# Reshaping a nanobody against a fibrinogen C-terminal domain

The target is a fibrinogen C-terminal domain-containing protein from oysters (Ostreidae).

Target sequence: MTTKHGGWTVIQRRVNGSVDFNNNWAEYKNGFGFADHEYWIGNDMLHRLTSQKPQELRVDMERFNGEKAYAVYSRFAVGDESSKYKLEVNGYSGNAGDSLDFHNNMKFSTPDEDNDSDSSRSCATKYRSGWWFNSCSHTKPNGQYTDSEKTGYEFVTWKLWKNSWISLKSIKLMICPRD

Starting nanobody binder, numbered sequentially along its chain: EVQLQASGGGLVQAGGSLRLSCAASGRTSSLKEAAWFRQAPGKEREFVTAINLIDGSTSYTDSVKGRFTISRDNAKNTVYLEMNSLKPEDTAVYYCATNAVPLGPLALLPELYLYWGQGTQVTVSS

The two are predicted to dock like this:
Amino acid sequence: MTTKHGGWTVIQRRVNGSVDFNNNWAEYKNGFGFADHEYWIGNDMLHRLTSQKPQELRVDMERFNGEKAYAVYSRFAVGDESSKYKLEVNGYSGNAGDSLDFHNNMKFSTPDEDNDSDSSRSCATKYRSGWWFNSCSHTKPNGQYTDSEKTGYEFVTWKLWKNSWISLKSIKLMICPRD
Amino acid sequence: EVQLQASGGGLVQAGGSLRLSCAASGRTSSLKEAAWFRQAPGKEREFVTAINLIDGSTSYTDSVKGRFTISRDNAKNTVYLEMNSLKPEDTAVYYCATNAVPLGPLALLPELYLYWGQGTQVTVSS
């Protein structure tokens, strides 16, 4: 549970696949789901929160076999809509591996708005999600949720953890103001 | 973009009633949560009540339960606060706020509301 001061604010959560993450620009801009369950906080809110105060990002993840890992980034910022919500993410630490480095400086894409680095296709359309796609991803927290551990690029994955496209039981992204 | 206009404040005797309104304009179709916060002079802004704009569920801070009622008129893009049995402790500037995601237990956190109205003053005399 997030707190008002010194606590972590959850910006994204996957736990059981109950919320559909195959959404368009307007939904990702505004947010969707339920803040106390599965949800995306909204790209406008991400920009507001990360532009008002410097934020660090923590990603917690769990495999279906119960194994857990995490990643922390000392700098996390999201640009405004005119920048296509450009991602800044640096200062990695943790034990899951740095799967977000591939996405640093990328623009946000959704199935109806292709801003990715792949000139031949829309990563967001192909992988049915919104994300800071490159060509295409090393992590897909908003990817297709599975009820059991499967291997697939399209799933909820964090590639550098175990160097694999194994689908995760849960993933949670959280931000906290830095001092 | 969403703009909020709060109105209905004023001076009232203890035990009296007031009805506040918060009218939303602009891109209002995405709004799914609304709340009232209040701030007395020299005090921090505090949560009063919230309503889920989709299913109508509500939450209230303990000090106003049974006296205040939040409601909505989605056709008018307006949220209301009926305040009854008012006490001098209810004196504050009242602010409305909204967001595009239902907040559940997190509705008490002002930092999760994207849009804010200008306040309306409520003064309760003893």
């Amino acid at each position: 549970m997030t707190t008002k001061h010194g606590g972590w604010t959850v910006i994204q959560r996957r736990v059981n696949g109950s919320v559909d993450f195959n959404n368009n620009w307007a939904e990702y801009k505004n947010g969707f789901g339920f803040a106390d369950h599965e949800y995306w906080i909204g790209n406008d809110m991400l920009h507001r929160l990360t532009s008002q105060k410097p934020q660090e990002l923590r990603v917690d993840m769990e495999r279906f076999n119960g194994e857990k890992a995490y990643a922390v980034y000392s700098r996390f910022a999201v640009g405004d809509e005119s920048s296509k919500y450009k991602l800044e993410v640096n200062g990695y630490s943790g034990n899951a591996g740095d799967s977000l480095d591939f996405h640093n400086n990328m623009k946000f894409s959704t199935p109806d708005e292709d801003n990715d680095s792949d000139s031949s296709r829309s990563c967001a359309t192909k992988y049915r999600s919104g994300w800071w796609f490159n060509s295409c991803s090393h992590t897909k927290p908003n990817g297709q949720y599975t009820d059991s551990e499967k291997t697939g690029y399209e799933f909820v994955t964090w590639k550098l953890w175990k160097n694999s496209w194994i689908s995760l039981k849960s993933i949670k992204l959280m931000i906290c103001p830095r001092d | 973009e969403v703009q909020l206009q709060a109105s209905g404040g004023g001076l009232v005797q203890a035990g009296g009633s007031l009805r506040l309104s918060c009218a939303a304009s602009g891109r209002t179709s995405s709004l799914k949560e609304a709340a009232w916060f209040r701030q007395a002079p020299g005090k921090e802004r505090e949560f009063v009540t919230a309503i889920n704009l989709i299913d109508g569920s509500t939450s209230y801070t303990d000090s106003v339960k049974g006296r205040f009622t939040i409601s909505r008129d989605n056709a008018k893009n307006t949220v209301y606060l009926e305040m009854n049995s008012l006490k001098p402790e209810d004196t504050a500037v009242y602010y409305c706020a909204t967001n595009a995601v239902p907040l559940g237990p997190l509705a008490l956190l002002p930092e999760l509301y994207l849009y804010w109205g200008q306040g309306t003053q409520v003064t309760v005399s003893s």

All structures and binding effects here are computed predictions, not measurements.

## Round 1: valine 101 to leucine, glycine 104 to isoleucine

How do these changes in the binder's CDR3 loop affect the starting design?

Prediction: A large loss, with no reliable pose. Binder Val101 originally rests against target Gly31, Phe32, Phe34 and Ala35, while Gly104 grazes target Asp36. Either larger side chain could crowd the interface. The start remains the working design.

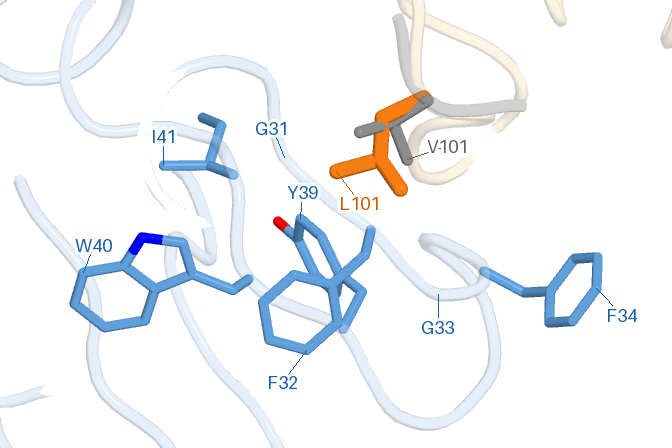
Binder valine 101 to leucine near target Phe32 and Phe34, with the old side chain gray, the new one orange and target residues blue. Only one of the repeated predictions is pictured each time, with dashes for its possible hydrogen bonds; the text goes by what most predictions agree on, which may be fewer bonds.

## Round 2: leucine 103 to asparagine, leucine 112 to tryptophan

What follows from this pair in CDR3?

Prediction: Computed binding goes down, so neither stays. Both leucines are only marginal contacts, whereas Asn103 hydrogen-bonds to target Asp36 and Trp112 packs against target Ile41. However, the pose shifts, trading established contacts for others. Losing the binder Leu114 backbone hydrogen bond to target Arg48 may help outweigh the gains.

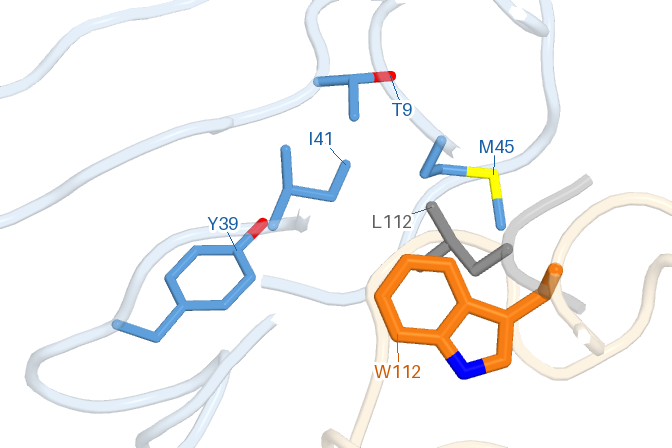
Binder leucine 112 to tryptophan near target Ile41 and Met45.

## Round 3: leucine 103 to isoleucine, leucine 114 to tryptophan

How do these two replacements fare?

Prediction: The variant is far inferior by the score, and its placement is uncertain. In the working design, Leu103 brushes target Ala35, while Leu114 packs against target Met45 and Arg48 on a helix. This pairing cannot separate their effects.

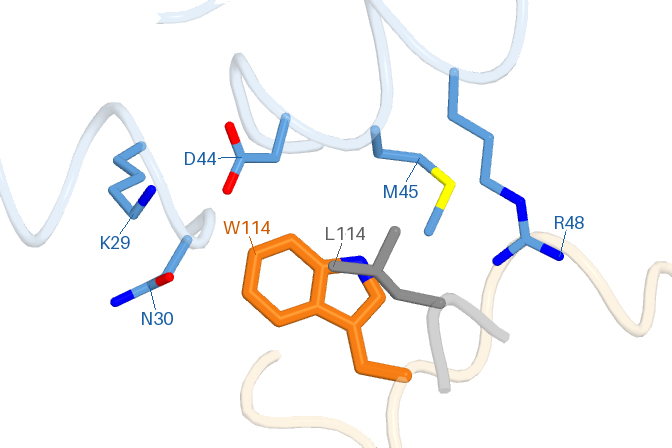
Binder leucine 114 to tryptophan near target Met45 and Arg48.

## Round 4: leucine 114 to tryptophan

What does this change do alone?

Prediction: A large loss again, without a dependable pose, so tryptophan suffices to do the damage. Its rigid double ring is probably too bulky for the place leucine occupies against target Met45 and Arg48.

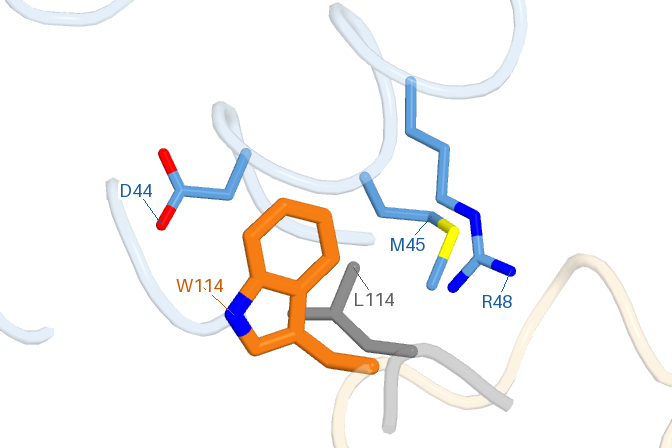
Binder leucine 114 to tryptophan beside target Asp44, Met45 and Arg48.

## Round 5: proline 105 to threonine, leucine 109 to asparagine

What happens when two CDR3 positions become polar?

Prediction: A gain, and this becomes the working design. Thr105 touches target Asp36 more lightly than proline does, and Asn109 gives up leucine's packing on target Lys4. Meanwhile, binder Tyr113 gains a backbone hydrogen bond to target Arg48. The loop may settle better, though neither change can be credited alone.

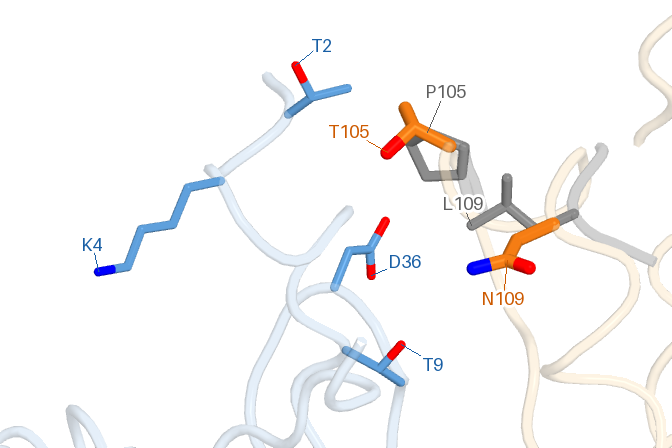
Binder leucine 109 to asparagine and proline 105 to threonine near target Lys4 and Asp36.

## Round 6: alanine 100 to serine

Does an added hydroxyl matter here?

Prediction: Computed binding is essentially unchanged, and alanine stays. Both small side chains pack against target Asn30, so the hydroxyl appears to add little.

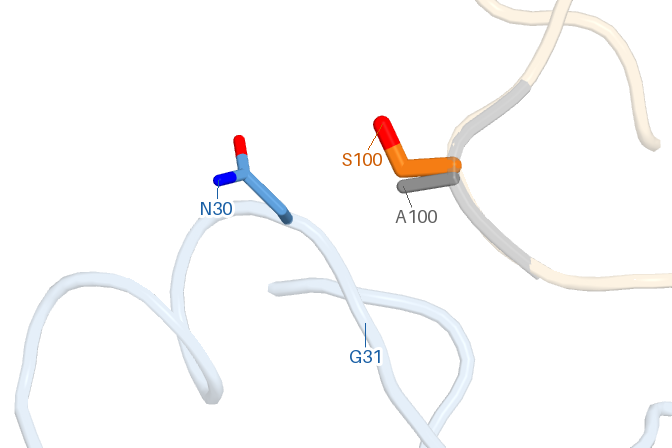
Binder alanine 100 to serine beside target Asn30 and Gly31.

## Round 7: valine 101 to lysine, glutamate 111 to valine, leucine 114 to tryptophan

How does this trio compare with the working design?

Prediction: It is far inferior by the score and has no credible pose. Tryptophan 114, already damaging alone, replaces a leucine now resting on target Asp44 and Met45. Lysine may also suit valine's largely nonpolar surroundings poorly. Glu111 only skims the target helix beforehand.

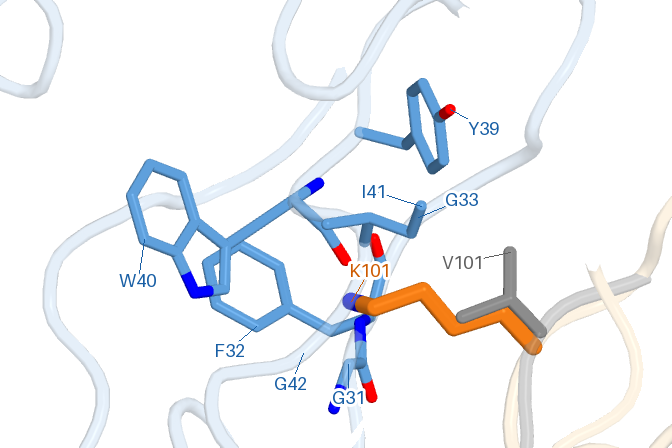
Binder valine 101 to lysine, overlaid on the earlier pose near target Phe32, Tyr39 and Ile41.

## Round 8: serine 30 to proline, leucine 103 to arginine, tyrosine 113 to phenylalanine

What comes of changing CDR1 and CDR3 together?

Prediction: Computed binding falls sharply, leaving no trustworthy pose. Binder Ser30, in CDR1, grazes target Asn30, and Leu103 grazes target Ala35 and Asp36. Tyr113 bonds to target Arg48 through its backbone, which phenylalanine could also do. These contacts do not explain the loss.

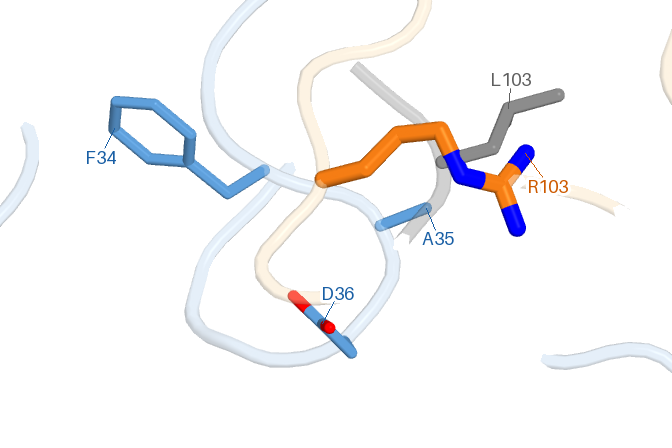
Binder leucine 103 to arginine, overlaid on the earlier pose near target Ala35 and Asp36.

## Round 9: threonine 105 to leucine, leucine 112 to glycine, leucine 114 to isoleucine

Where do these three changes lead?

Prediction: To a large loss and an unresolved pose. Thr105 lies lightly against target Asp36, Leu112 against target Thr9, Ile41 and Met45, and Leu114 more firmly against the helix. Glycine could loosen the loop, or isoleucine's branching could hinder packing, but the cause is not isolated.

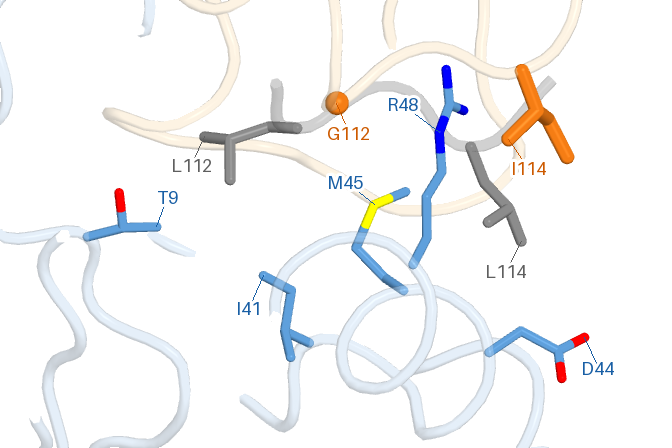
Binder leucine 114 to isoleucine and leucine 112 to glycine near target Ile41, Asp44 and Met45.

## Round 10: arginine 27 to isoleucine, leucine 103 to isoleucine, glutamate 111 to tyrosine

What is the effect of this combination?

Prediction: Computed binding goes down steeply, and no pose is convincing. The original residues make only glancing contacts: Arg27 in CDR1 with target Lys29, Leu103 with target Ala35 and Asp36, and Glu111 with target Met45, Arg48 and Leu49. That leaves the loss unexplained.

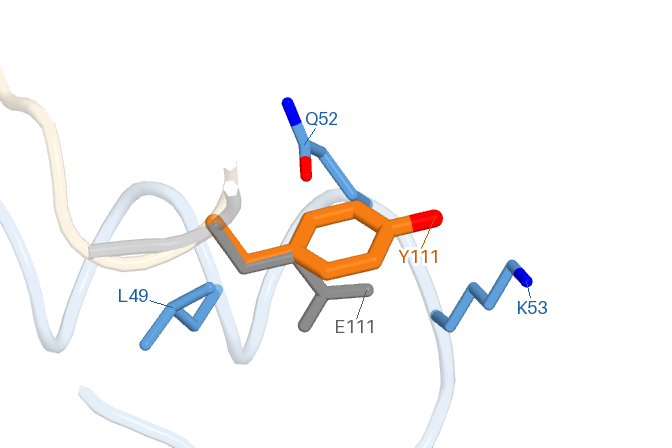
Binder glutamate 111 to tyrosine, overlaid on the earlier pose near target Leu49, Gln52 and Lys53.

## Round 11: leucine 103 to isoleucine, glycine 104 to aspartate, leucine 112 to proline

How does CDR3 respond to these changes?

Prediction: With a large loss and no reliable placement. All three original residues touch the target only lightly. Aspartate might be repelled by nearby target Asp36, while proline or the removal of glycine could distort the loop.

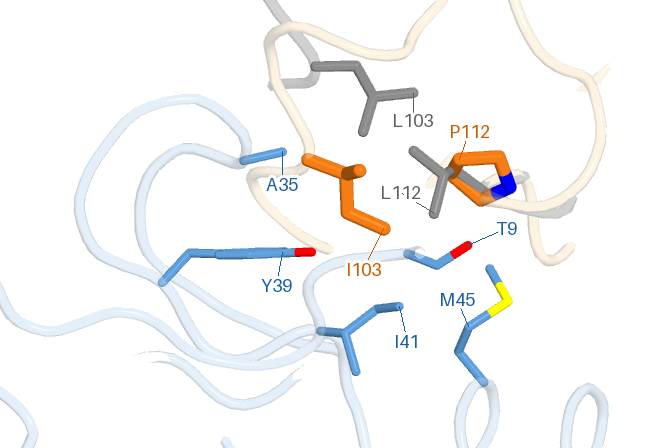
Binder leucine 112 to proline and leucine 103 to isoleucine, overlaid on the earlier pose near target Ala35 and Ile41.

## Round 12: proline 102 to lysine

What does lysine do in proline's place?

Prediction: It is inferior by the score, so proline stays. Lysine keeps the packing on target Phe34 and the backbone bond to Ala35, and adds one to Gly33. Binder Thr105 also gains a backbone bond to target Asp36. However, binder Val101 loses its packing on target Phe34, which may cost more.

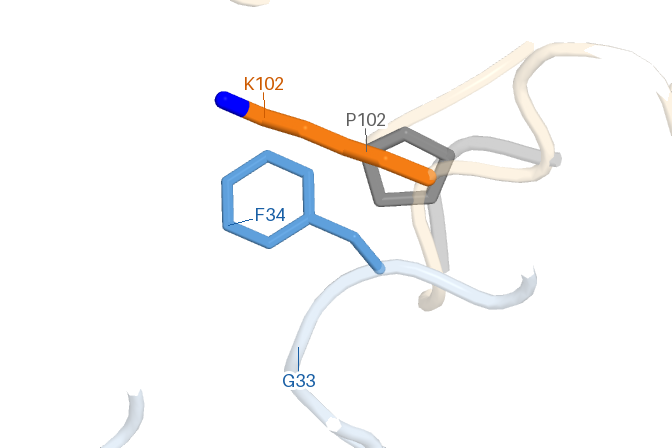
Binder proline 102 to lysine beside target Gly33 and Phe34.

## Round 13: leucine 114 to methionine

How does an unbranched side chain compare?

Prediction: Computed binding goes up, and methionine joins the working design. It keeps leucine's packing on target Asp44 and Met45 and restores both packing and a backbone hydrogen bond with Arg48. Its flexibility plausibly helps it follow the helix surface. Binder Thr105 also gains a backbone bond to target Asp36.

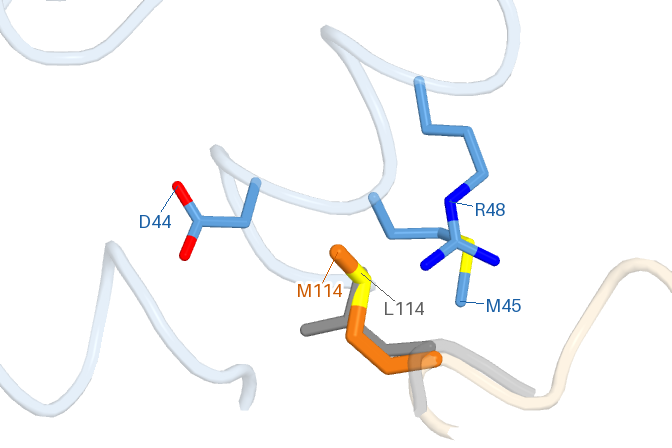
Binder leucine 114 to methionine beside target Asp44, Met45 and Arg48.

## Round 14: glycine 104 to serine, leucine 112 to valine

What results from this pair?

Prediction: A large loss, with the pose in doubt. Gly104 merely brushes target Asp36, and Leu112 brushes target Thr9, Ile41 and Met45. Such light contacts explain little, so these residues may instead maintain the loop's shape.

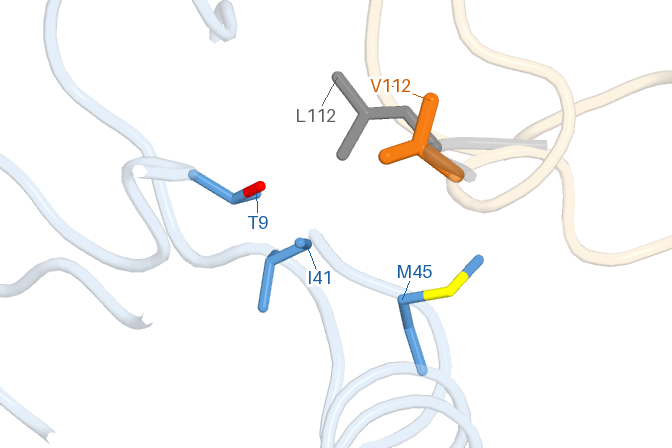
Binder leucine 112 to valine near target Thr9, Ile41 and Met45.

## Round 15: asparagine 99 to methionine, proline 102 to valine, leucine 106 to lysine

How does this set fare?

Prediction: It is superior by the score, and all three changes carry forward. Where Asn99 grazes target Met45, methionine packs against both Ile41 and Met45. Val102 retains proline's contacts and adds a backbone bond to target Gly33, plausibly through the amide hydrogen proline lacks. Lys106 keeps leucine's contact with target Ala35 and forms a salt bridge with Asp36, which binder Thr105 also engages more closely. Their separate contributions are unknown.

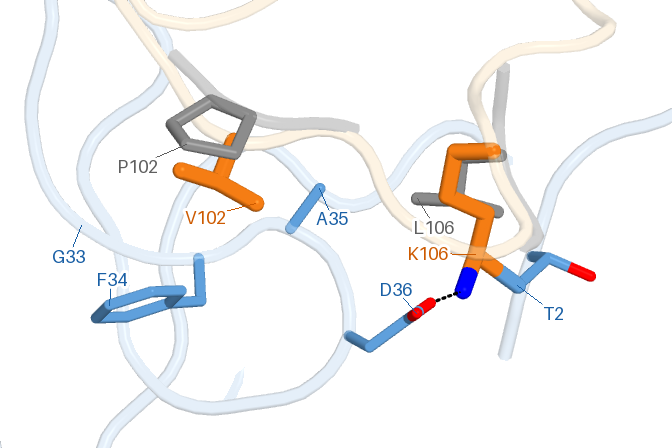
Binder proline 102 to valine and leucine 106 to lysine near target Gly33, Phe34, Ala35 and Asp36.

## Round 16: methionine 114 to leucine

What does leucine do in this setting?

Prediction: Computed binding stays about level, and methionine remains. Leucine loses packing on target Arg48 but keeps the backbone bond to it, along with packing on Asp44 and Met45. Retaining that bond may explain why leucine now does about as well.

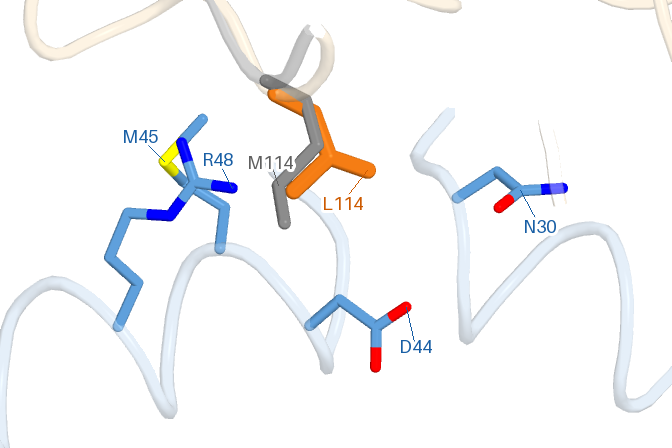
Binder methionine 114 to leucine beside target Asp44, Met45 and Arg48.

## What this target wants

The best design comes from round 15, combining its changes with those of rounds 5 and 13. It shows a large predicted gain over the start and a confidently modelled interface.

Final sequence: EVQLQASGGGLVQAGGSLRLSCAASGRTSSLKEAAWFRQAPGKEREFVTAINLIDGSTSYTDSVKGRFTISRDNAKNTVYLEMNSLKPEDTAVYYCATMAVVLGTKALNPELYMYWGQGTQVTVSS

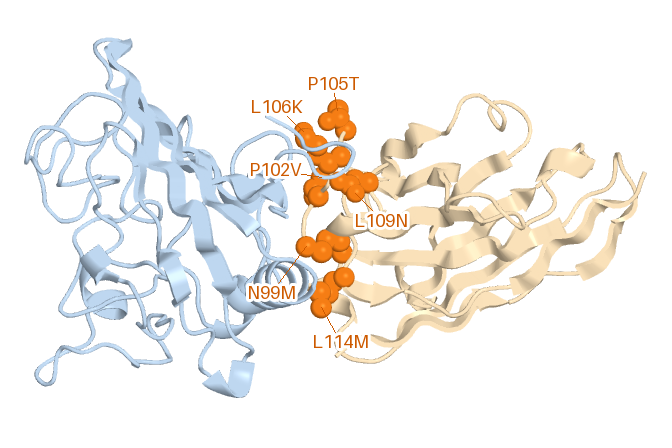
The final complex, with the target pale blue, the binder pale orange and the changed side chains as orange spheres.

The predictions favor a CDR3 that spans the target's Gly31 to Asp36 loop and the neighboring helix. On the binder, they favor a small residue at 100 against target Asn30, valine at 101 against the phenylalanine-rich loop, and backbone pairing from 102, where valine features in the best design. Polar Thr105 and positive Lys106 complement target Asp36. Nonpolar Met99 covers target Ile41 and Met45, while methionine or leucine suits 114, with the backbones of 113 and 114 bonding to target Arg48.

The predictions argue against tryptophan at 114 and lysine at 102. They also suggest keeping binder Val101, Leu103, Gly104, Glu111 and Leu112, since every variant altering them fares worse, although none is tested alone.